# Mutating a nanobody against the UPF0237 protein NCTC13149_01812

Target sequence: MKAVITIIGKDKPGIVHESTGLLVKYNINIIDITQTILEDFFTMIMIVDISNLGDKFENLINDYDILSKNLSVKIKVMHEDIFNAMHKI

Starting nanobody: QVQLQESGGGLVQPGGSLRLSCAASGSISNILLIGWYRQVPGKERELVATITSGGNTNFADSARGRFTISRGNAKNTVYLQMNNLKPEDTAVYYCWSILRYDPGGDTWGQGTQVTVSS

A model of the two together, with the target as the first chain:
Amino acid sequence: MKAVITIIGKDKPGIVHESTGLLVKYNINIIDITQTILEDFFTMIMIVDISNLGDKFENLINDYDILSKNLSVKIKVMHEDIFNAMHKI
Amino acid sequence: QVQLQESGGGLVQPGGSLRLSCAASGSISNILLIGWYRQVPGKERELVATITSGGNTNFADSARGRFTISRGNAKNTVYLQMNNLKPEDTAVYYCWSILRYDPGGDTWGQGTQVTVSS
């Protein structure tokens, strides 16, 4: 069971450190990660293993929503099922 | 584990200022995000201000421009400076944090009362 986490916004120190810190809170392992700077924008996509998250997926979303405001970036957390449904169209 | 203890609440006149302190103890290096919520009786707790370990801050719209949040030099104390206080700011203010290795929930202080009245 996987989730896709996307982060985009103006590049600043600490985005990777703080955003991956929430994965440590939930003991979530990163399956794959890609990161680049496009012009002045930081972009990152993480595929993460949420198999052990249990009923805490909404907590993960809420924590990233708070963090996104502190970092002034846009963070989307997408369950594998929602991601797969979007790509079937 | 982390323990949070608030101080600095009290009675203040409209237009006045207060500085709240939150002393953190225990495994403080595990703090990912720390800040302040407030609660008016009969209402849900609402976020006021937050700060990351890297110093990035966020404020509720009701607080932006009047309140500031900072960490002390030793990083074990978080301050909420509240300026131009209004009667609507009357609430119990709680220090709040989320931690590495603690998926079960948030960490809360016991609260400190702020009363803005003439």

The target was the Bacillota UPF0237 protein NCTC13149_01812, or possibly one domain of it, and the binder was a 118-residue VHH. Numbering runs sequentially along each chain, without an antibody numbering scheme. None of these binders was made or assayed; all structures and binding effects are predictions.

The site lay mainly on two helical stretches of the target, around His17 to Tyr26 and Asp63 to Leu71. The nanobody's CDR1 rested on Gly21, Leu22 and Ile66, its CDR2 met Glu18 and Lys69 to Leu71, and its CDR3 reached Val24, Tyr26, Asp63 and Ile66.

Each step mutated the template, meaning the best design so far, and was compared with it.

## 1. G104K

Gly104, in the binder's CDR3, only grazed target Lys56. Once G104K was introduced, the predicted interaction weakened, and the template stayed as it was. The variant could not be placed reliably. A positive charge near Lys56 may have been unfavorable, or the loop may have missed glycine's flexibility.

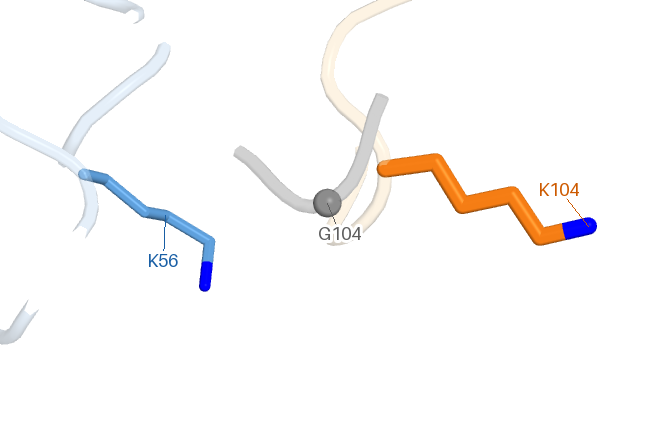
G104K near target Lys56, with the variant laid onto the template's pose; in the close-ups, old side chains are gray, new ones orange and target residues blue. Throughout, dashed lines are the polar contacts of just the one model drawn; the discussion ignores those that don't recur across predictions.

## 2. S53R + Y101G

Binder Ser53 in CDR2 brushed target His17 and Glu18, while Tyr101 in CDR3 packed against target Val24. What this pair did to predicted binding was reduce it sharply, and it was dropped. No dependable pose emerged. Stripping the aromatic ring from Val24 was a plausible cause, but the bulky arginine could also have contributed.

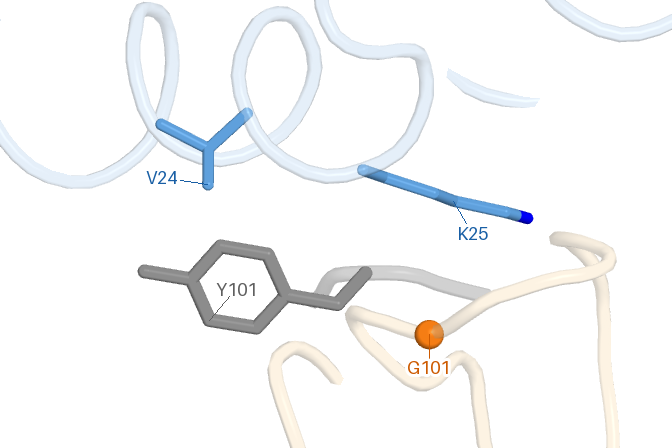
Y101G with target Val24 and Lys25, the variant laid onto the template's pose.

## 3. L32K + R100G

The binder's CDR1 residue Leu32 lay against target Gly21 and Leu22, and its CDR3 residue Arg100 against Val24. Swapping in L32K + R100G left a much weaker predicted binder, which was set aside. Its position on the target was uncertain. One mutation brought charge to a nonpolar patch and the other removed a packing side chain, so either could have been responsible.

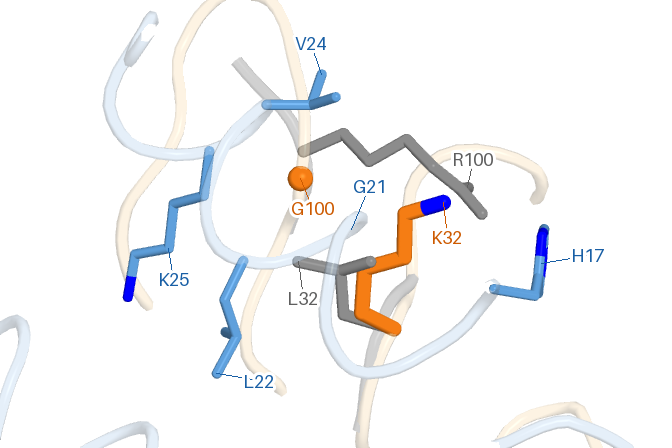
L32K + R100G with target His17, Gly21, Leu22, Val24 and Lys25, the variant laid onto the template's pose.

## 4. T50A + S53Y

In CDR2, Thr50 hydrogen-bonded to target Asn70 through both backbone and side chain, and Ser53 skimmed target His17 and Glu18. Predicted affinity diminished with T50A + S53Y, so the template stood. The modelled pose was unreliable. Alanine lacks threonine's hydroxyl and tyrosine needs far more room than serine, but these possible costs were not separated.

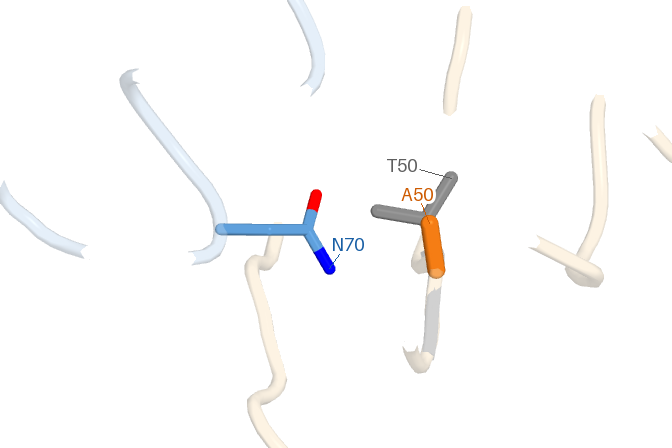
T50A beside target Asn70.

## 5. I51R + R100K

Binder Ile51 in CDR2 made only glancing contact with target Asn70, and Arg100 packed on target Val24. The modelled grip of the I51R + R100K variant tightened, and it became the template.

Arg51 remained marginal to the interface, and Lys100 kept the Val24 contact, presumably through its aliphatic stem. Binder Leu33 actually lost its packing on target Ile66. The contacts did not explain the gain, and neither mutation could be credited alone.

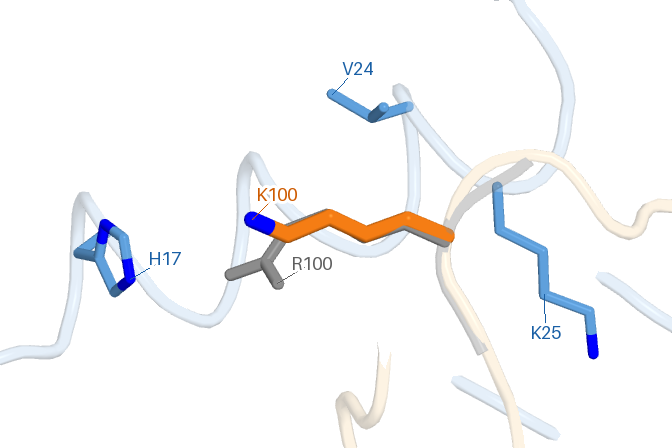
R100K with target His17, Val24 and Lys25.

## 6. N56H + G104N

Asn56 of the binder's CDR2 packed on target Asn70 and Leu71, with a backbone hydrogen bond to Asn70; Gly104 lay just within reach of target Lys56. Swapped into the template, N56H + G104N boosted predicted binding, and both were carried forward.

His56 preserved the old contacts, added packing on target Lys12 and hydrogen-bonded to the backbone of Pro13. Asn104 still only brushed Lys56. An imidazole bridging the target's helix and loop looked the likelier source of the gain, though this step did not isolate it.

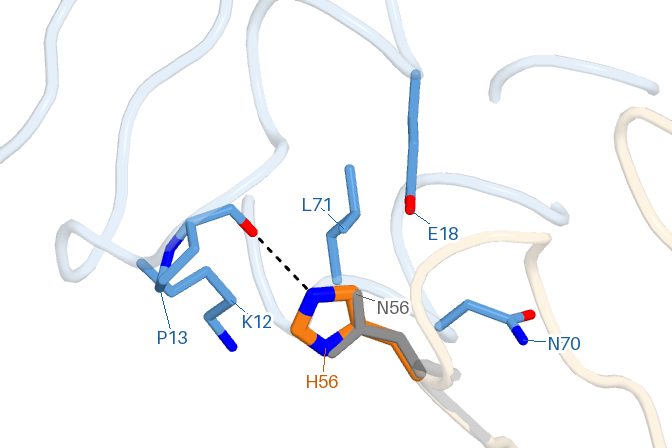
N56H among target Lys12, Pro13, Glu18, Asn70 and Leu71.

## 7. H56D + N104D

Binder His56 spanned target Lys12, Pro13, Asn70 and Leu71, while Asn104 sat at the margin of target Lys56. Once H56D + N104D was introduced, the predicted interaction persisted essentially unaltered, and the template was retained.

Asp56 formed a salt bridge with target Lys12, and Asp104 with target Lys56. However, position 56 lost the Pro13 hydrogen bond and its packing on Lys12 and Asn70, and a hydrogen bond to target Glu18 passed from binder Thr52 to Ser53. The new ion pairs may simply have offset the losses, since exposed charges are already well satisfied by water.

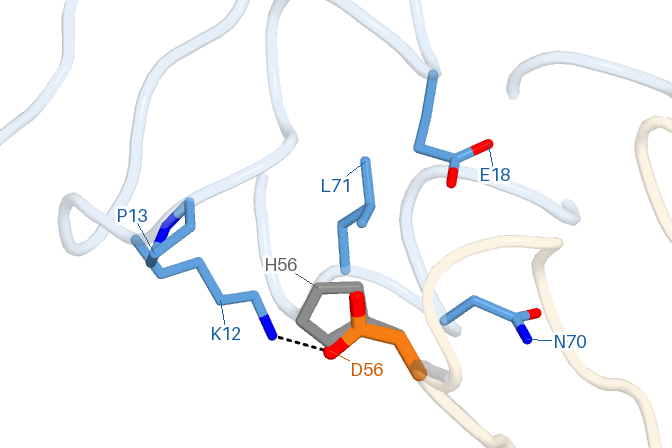
H56D among target Lys12, Pro13, Glu18, Asn70 and Leu71.

## 8. L32I + D102Y

Binder Leu32 covered target Gly21 and Leu22, and Asp102 in CDR3 lightly touched target Lys25. The effect of L32I + D102Y on predicted binding was a large reduction, and the pair was discarded. No trustworthy pose was found. Isoleucine's branch near the backbone may have fitted the helix poorly, or losing the acid near Lys25 may have mattered.

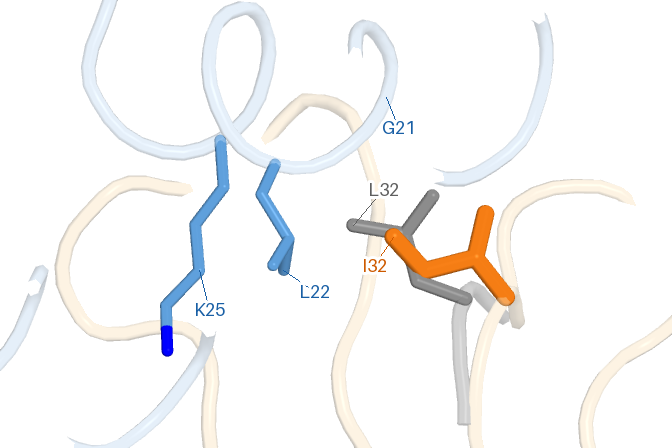
L32I with target Gly21, Leu22 and Lys25, the variant laid onto the template's pose.

## 9. I98V + Y101L

In the template's CDR3, Ile98 packed on target Lys25 and Asp63, and Tyr101 on Val24. Swapping in I98V + Y101L gave a far weaker predicted binder, so neither was kept. The variant had no well-defined placement. Both replacements were hydrophobic but smaller, suggesting that at least one of these positions needed its original reach or shape.

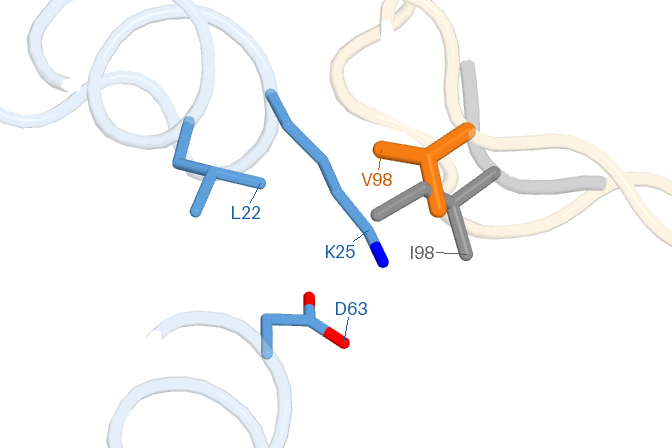
I98V with target Leu22, Lys25 and Asp63.

## 10. Y101I

Here only binder Tyr101, resting on target Val24, was changed. Predicted affinity diminished steeply with Y101I, and tyrosine stayed. Again the pose was uncertain, but this time a single mutation accounted for the loss. Hydrophobicity alone seemed insufficient; tyrosine's flat ring or hydroxyl probably helped seat the loop.

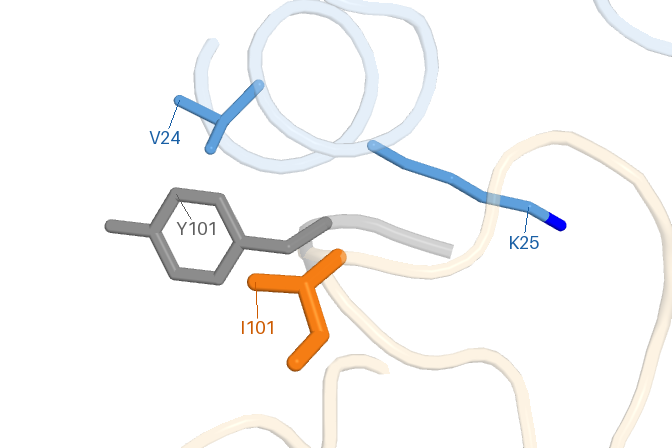
Y101I beside target Val24 and Lys25.

## 11. Y101N + D106K

Binder Tyr101 packed on target Val24. Asp106, also in CDR3, formed a salt bridge with target Lys25 in this template, while lying near the like-charged Asp63. The predicted grip of the Y101N + D106K variant loosened, and the template was unchanged.

The nanobody adopted a different pose, with Lys106 pairing with target Asp81 and Asn101 making no consistent contact. Removing the ring and reversing the charge together probably undermined the original arrangement.

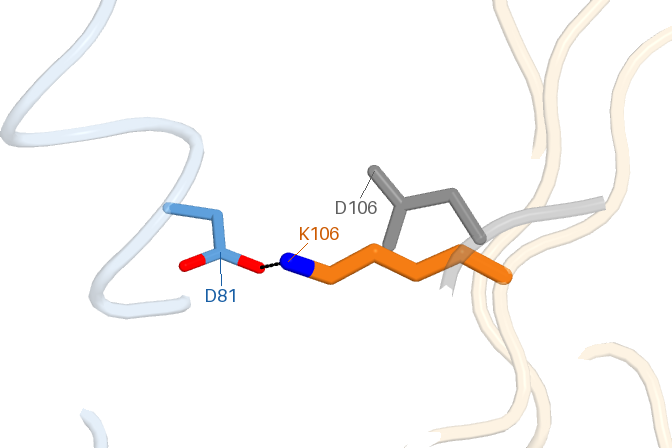
D106K with target Asp81, the template laid onto the variant's pose.

## 12. D102E

Binder Asp102 lay at the fringe of the interface, just touching target Lys25. Swapped into the template, D102E boosted predicted binding and was adopted. Glu102 still only grazed Lys25, so the contacts offered no clear explanation. The extra methylene may have placed the charge better or suited the loop's conformation.

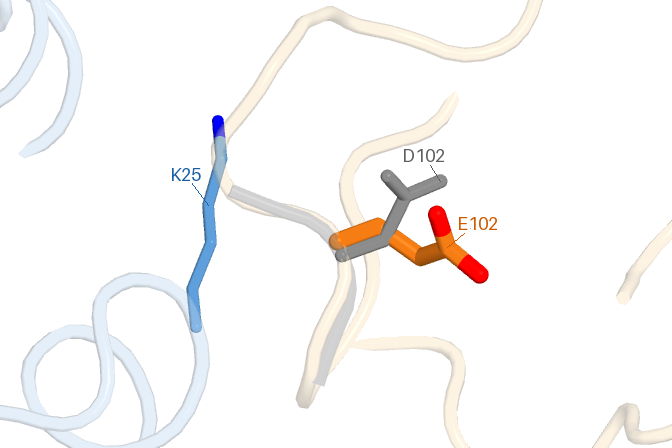
D102E near target Lys25.

## 13. D106S

Binder Asp106 sat between an attraction to target Lys25 and a possible repulsion from target Asp63. Once D106S was introduced, the predicted interaction weakened greatly, and aspartate was retained. The variant lacked a reliable pose. Serine would have removed both charge interactions, so the salt bridge was probably worth more than the repulsion cost.

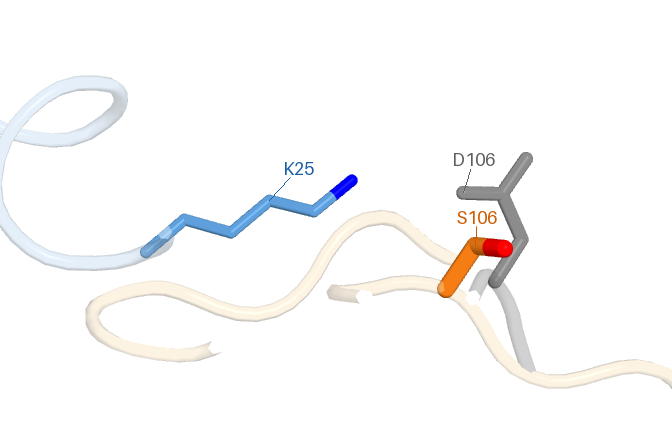
D106S near target Lys25, the variant laid onto the template's pose.

## 14. L99N

Leu99 in the binder's CDR3 made only slight contact with target Lys25. What L99N did to predicted binding was improve it, making this variant the template. Asn99 stayed equally peripheral, but binder Leu47, in the framework, now packed on target Ile66. The benefit was probably indirect, perhaps through a small change in how the loop and nanobody settled.

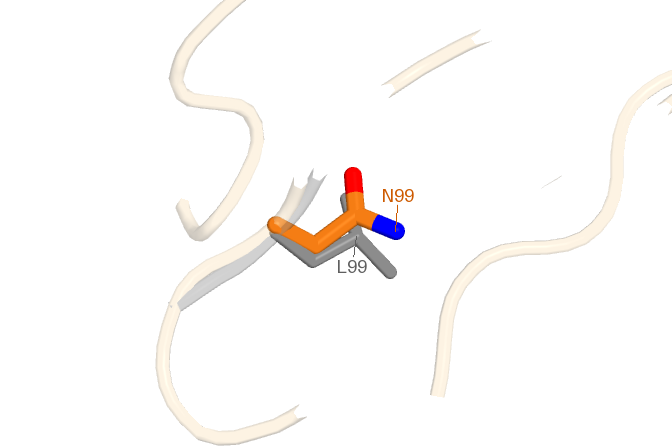
L99N, with no target residue near enough to be drawn.

## 15. Y101I + P103W

Binder Tyr101 lay on target Val24, and nearby Pro103 packed against target Tyr26 and Lys56. Swapping in Y101I + P103W left a much weaker predicted binder, which was not pursued. No convincing pose was obtained. Y101I had already been very costly alone, so this said little about tryptophan at 103 beyond its failure to compensate.

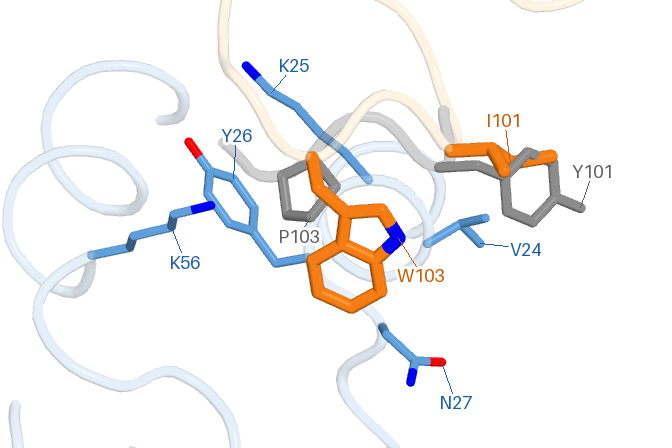
Y101I + P103W with target Val24, Lys25, Tyr26, Asn27 and Lys56.

## 16. H56N

This mutation restored the starting residue at binder position 56, where histidine packed on target Lys12, Asn70 and Leu71 and hydrogen-bonded to Pro13 and Asn70. Predicted affinity fell heavily with H56N, and histidine was kept.

Asn56 held no stable target contact, and binder Leu47 lost its packing on target Ile66. This isolated the value of His56 in this template, which plausibly came from its reach to the Lys12–Pro13 loop.

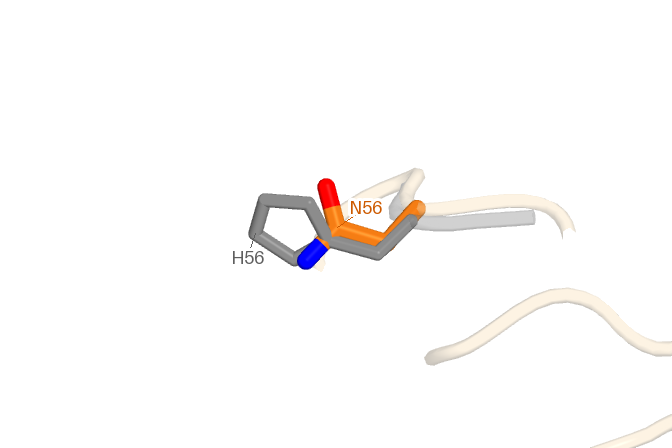
H56N, with the template laid onto the variant's pose and no target residue near enough to be drawn.

## 17. H56N + N104G

Binder His56 bridged the target's loop and helix, and Asn104 by now hydrogen-bonded to target Lys56. The predicted grip of the H56N + N104G variant loosened markedly, so the template remained.

Asn56 hydrogen-bonded to target Glu18 and, through its backbone, to Asn70, and it packed on Leu71, but it missed Lys12 and Pro13. Gly104 merely grazed target Lys56, and the contact between binder Leu47 and target Ile66 disappeared. Since H56N alone was so costly, the share due to Asn104 was unresolved.

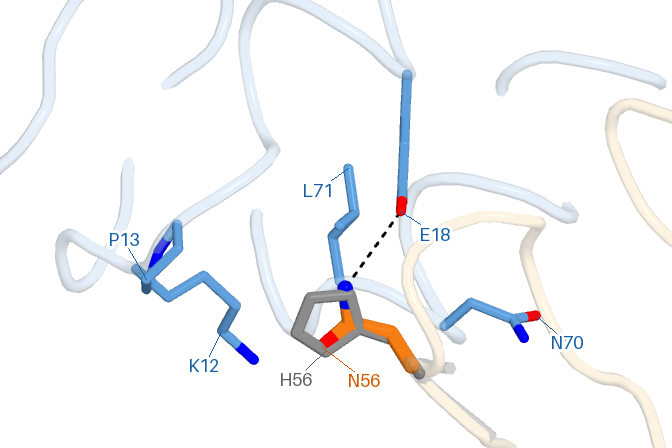
H56N among target Lys12, Pro13, Glu18, Asn70 and Leu71.

## 18. L32Y

Binder Leu32 sat against target Gly21 and Leu22. Swapped into the template, L32Y severely impaired predicted binding and was rejected.

Tyr32 kept both contacts, added packing on target Glu18 and hydrogen-bonded to its backbone, yet binder Leu47 came away from target Ile66. The larger ring may have propped the nanobody off its preferred seat. Together with the lysine and isoleucine variants, this suggested a patch selective for leucine's shape, although only tyrosine was tried alone.

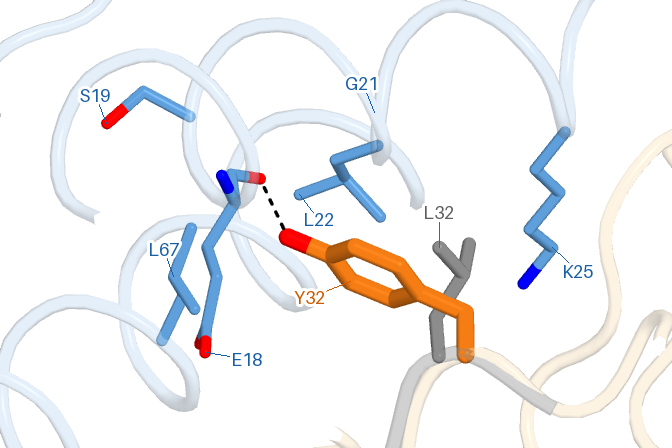
L32Y with target Glu18, Ser19, Gly21, Leu22, Lys25 and Leu67.

## The best design and what the target wants

The best design came from step 14 and carried I51R + N56H + L99N + R100K + D102E + G104N. It was predicted to bind far better than the starting nanobody, with a confidently modelled interface.

Final sequence: QVQLQESGGGLVQPGGSLRLSCAASGSISNILLIGWYRQVPGKERELVATRTSGGHTNFADSARGRFTISRGNAKNTVYLQMNNLKPEDTAVYYCWSINKYEPNGDTWGQGTQVTVSS

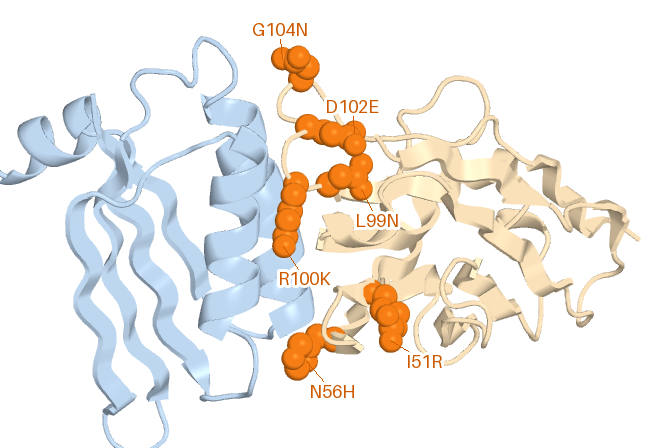
The whole final complex, with the target pale blue, the binder pale orange and side chains that differ from the start shown as orange spheres.

The predictions favored binder Leu32 on the nonpolar Gly21–Leu22 patch, Tyr101 on target Val24, an acid at 106 facing target Lys25, and His56 linking the target's Lys12–Pro13 loop to Asn70 and Leu71. Single mutations supported each of these. Aspartate at 56 was a comparable alternative when paired with Asp104.

Around them, the modelled interface used small polar or glycine residues in CDR2, with Thr50, Thr52 and Gly54 hydrogen-bonding to target Asn70 or Glu18. Binder Leu47 and Trp96 supplied hydrophobic packing on target Ile66, Ile98 lay on Asp63, Lys100 on Val24, and Pro103 on Tyr26 and Lys56. At the edge of CDR3, the predictions favored Asn99 and Glu102 for reasons the contacts left unclear, and accommodated Asn104 beside target Lys56.

They disfavored replacing Tyr101 with smaller side chains, enlarging Leu32, removing the charge at 106, returning 56 to asparagine and placing lysine at 104. Added hydrogen bonds or salt bridges did not by themselves ensure better predicted binding.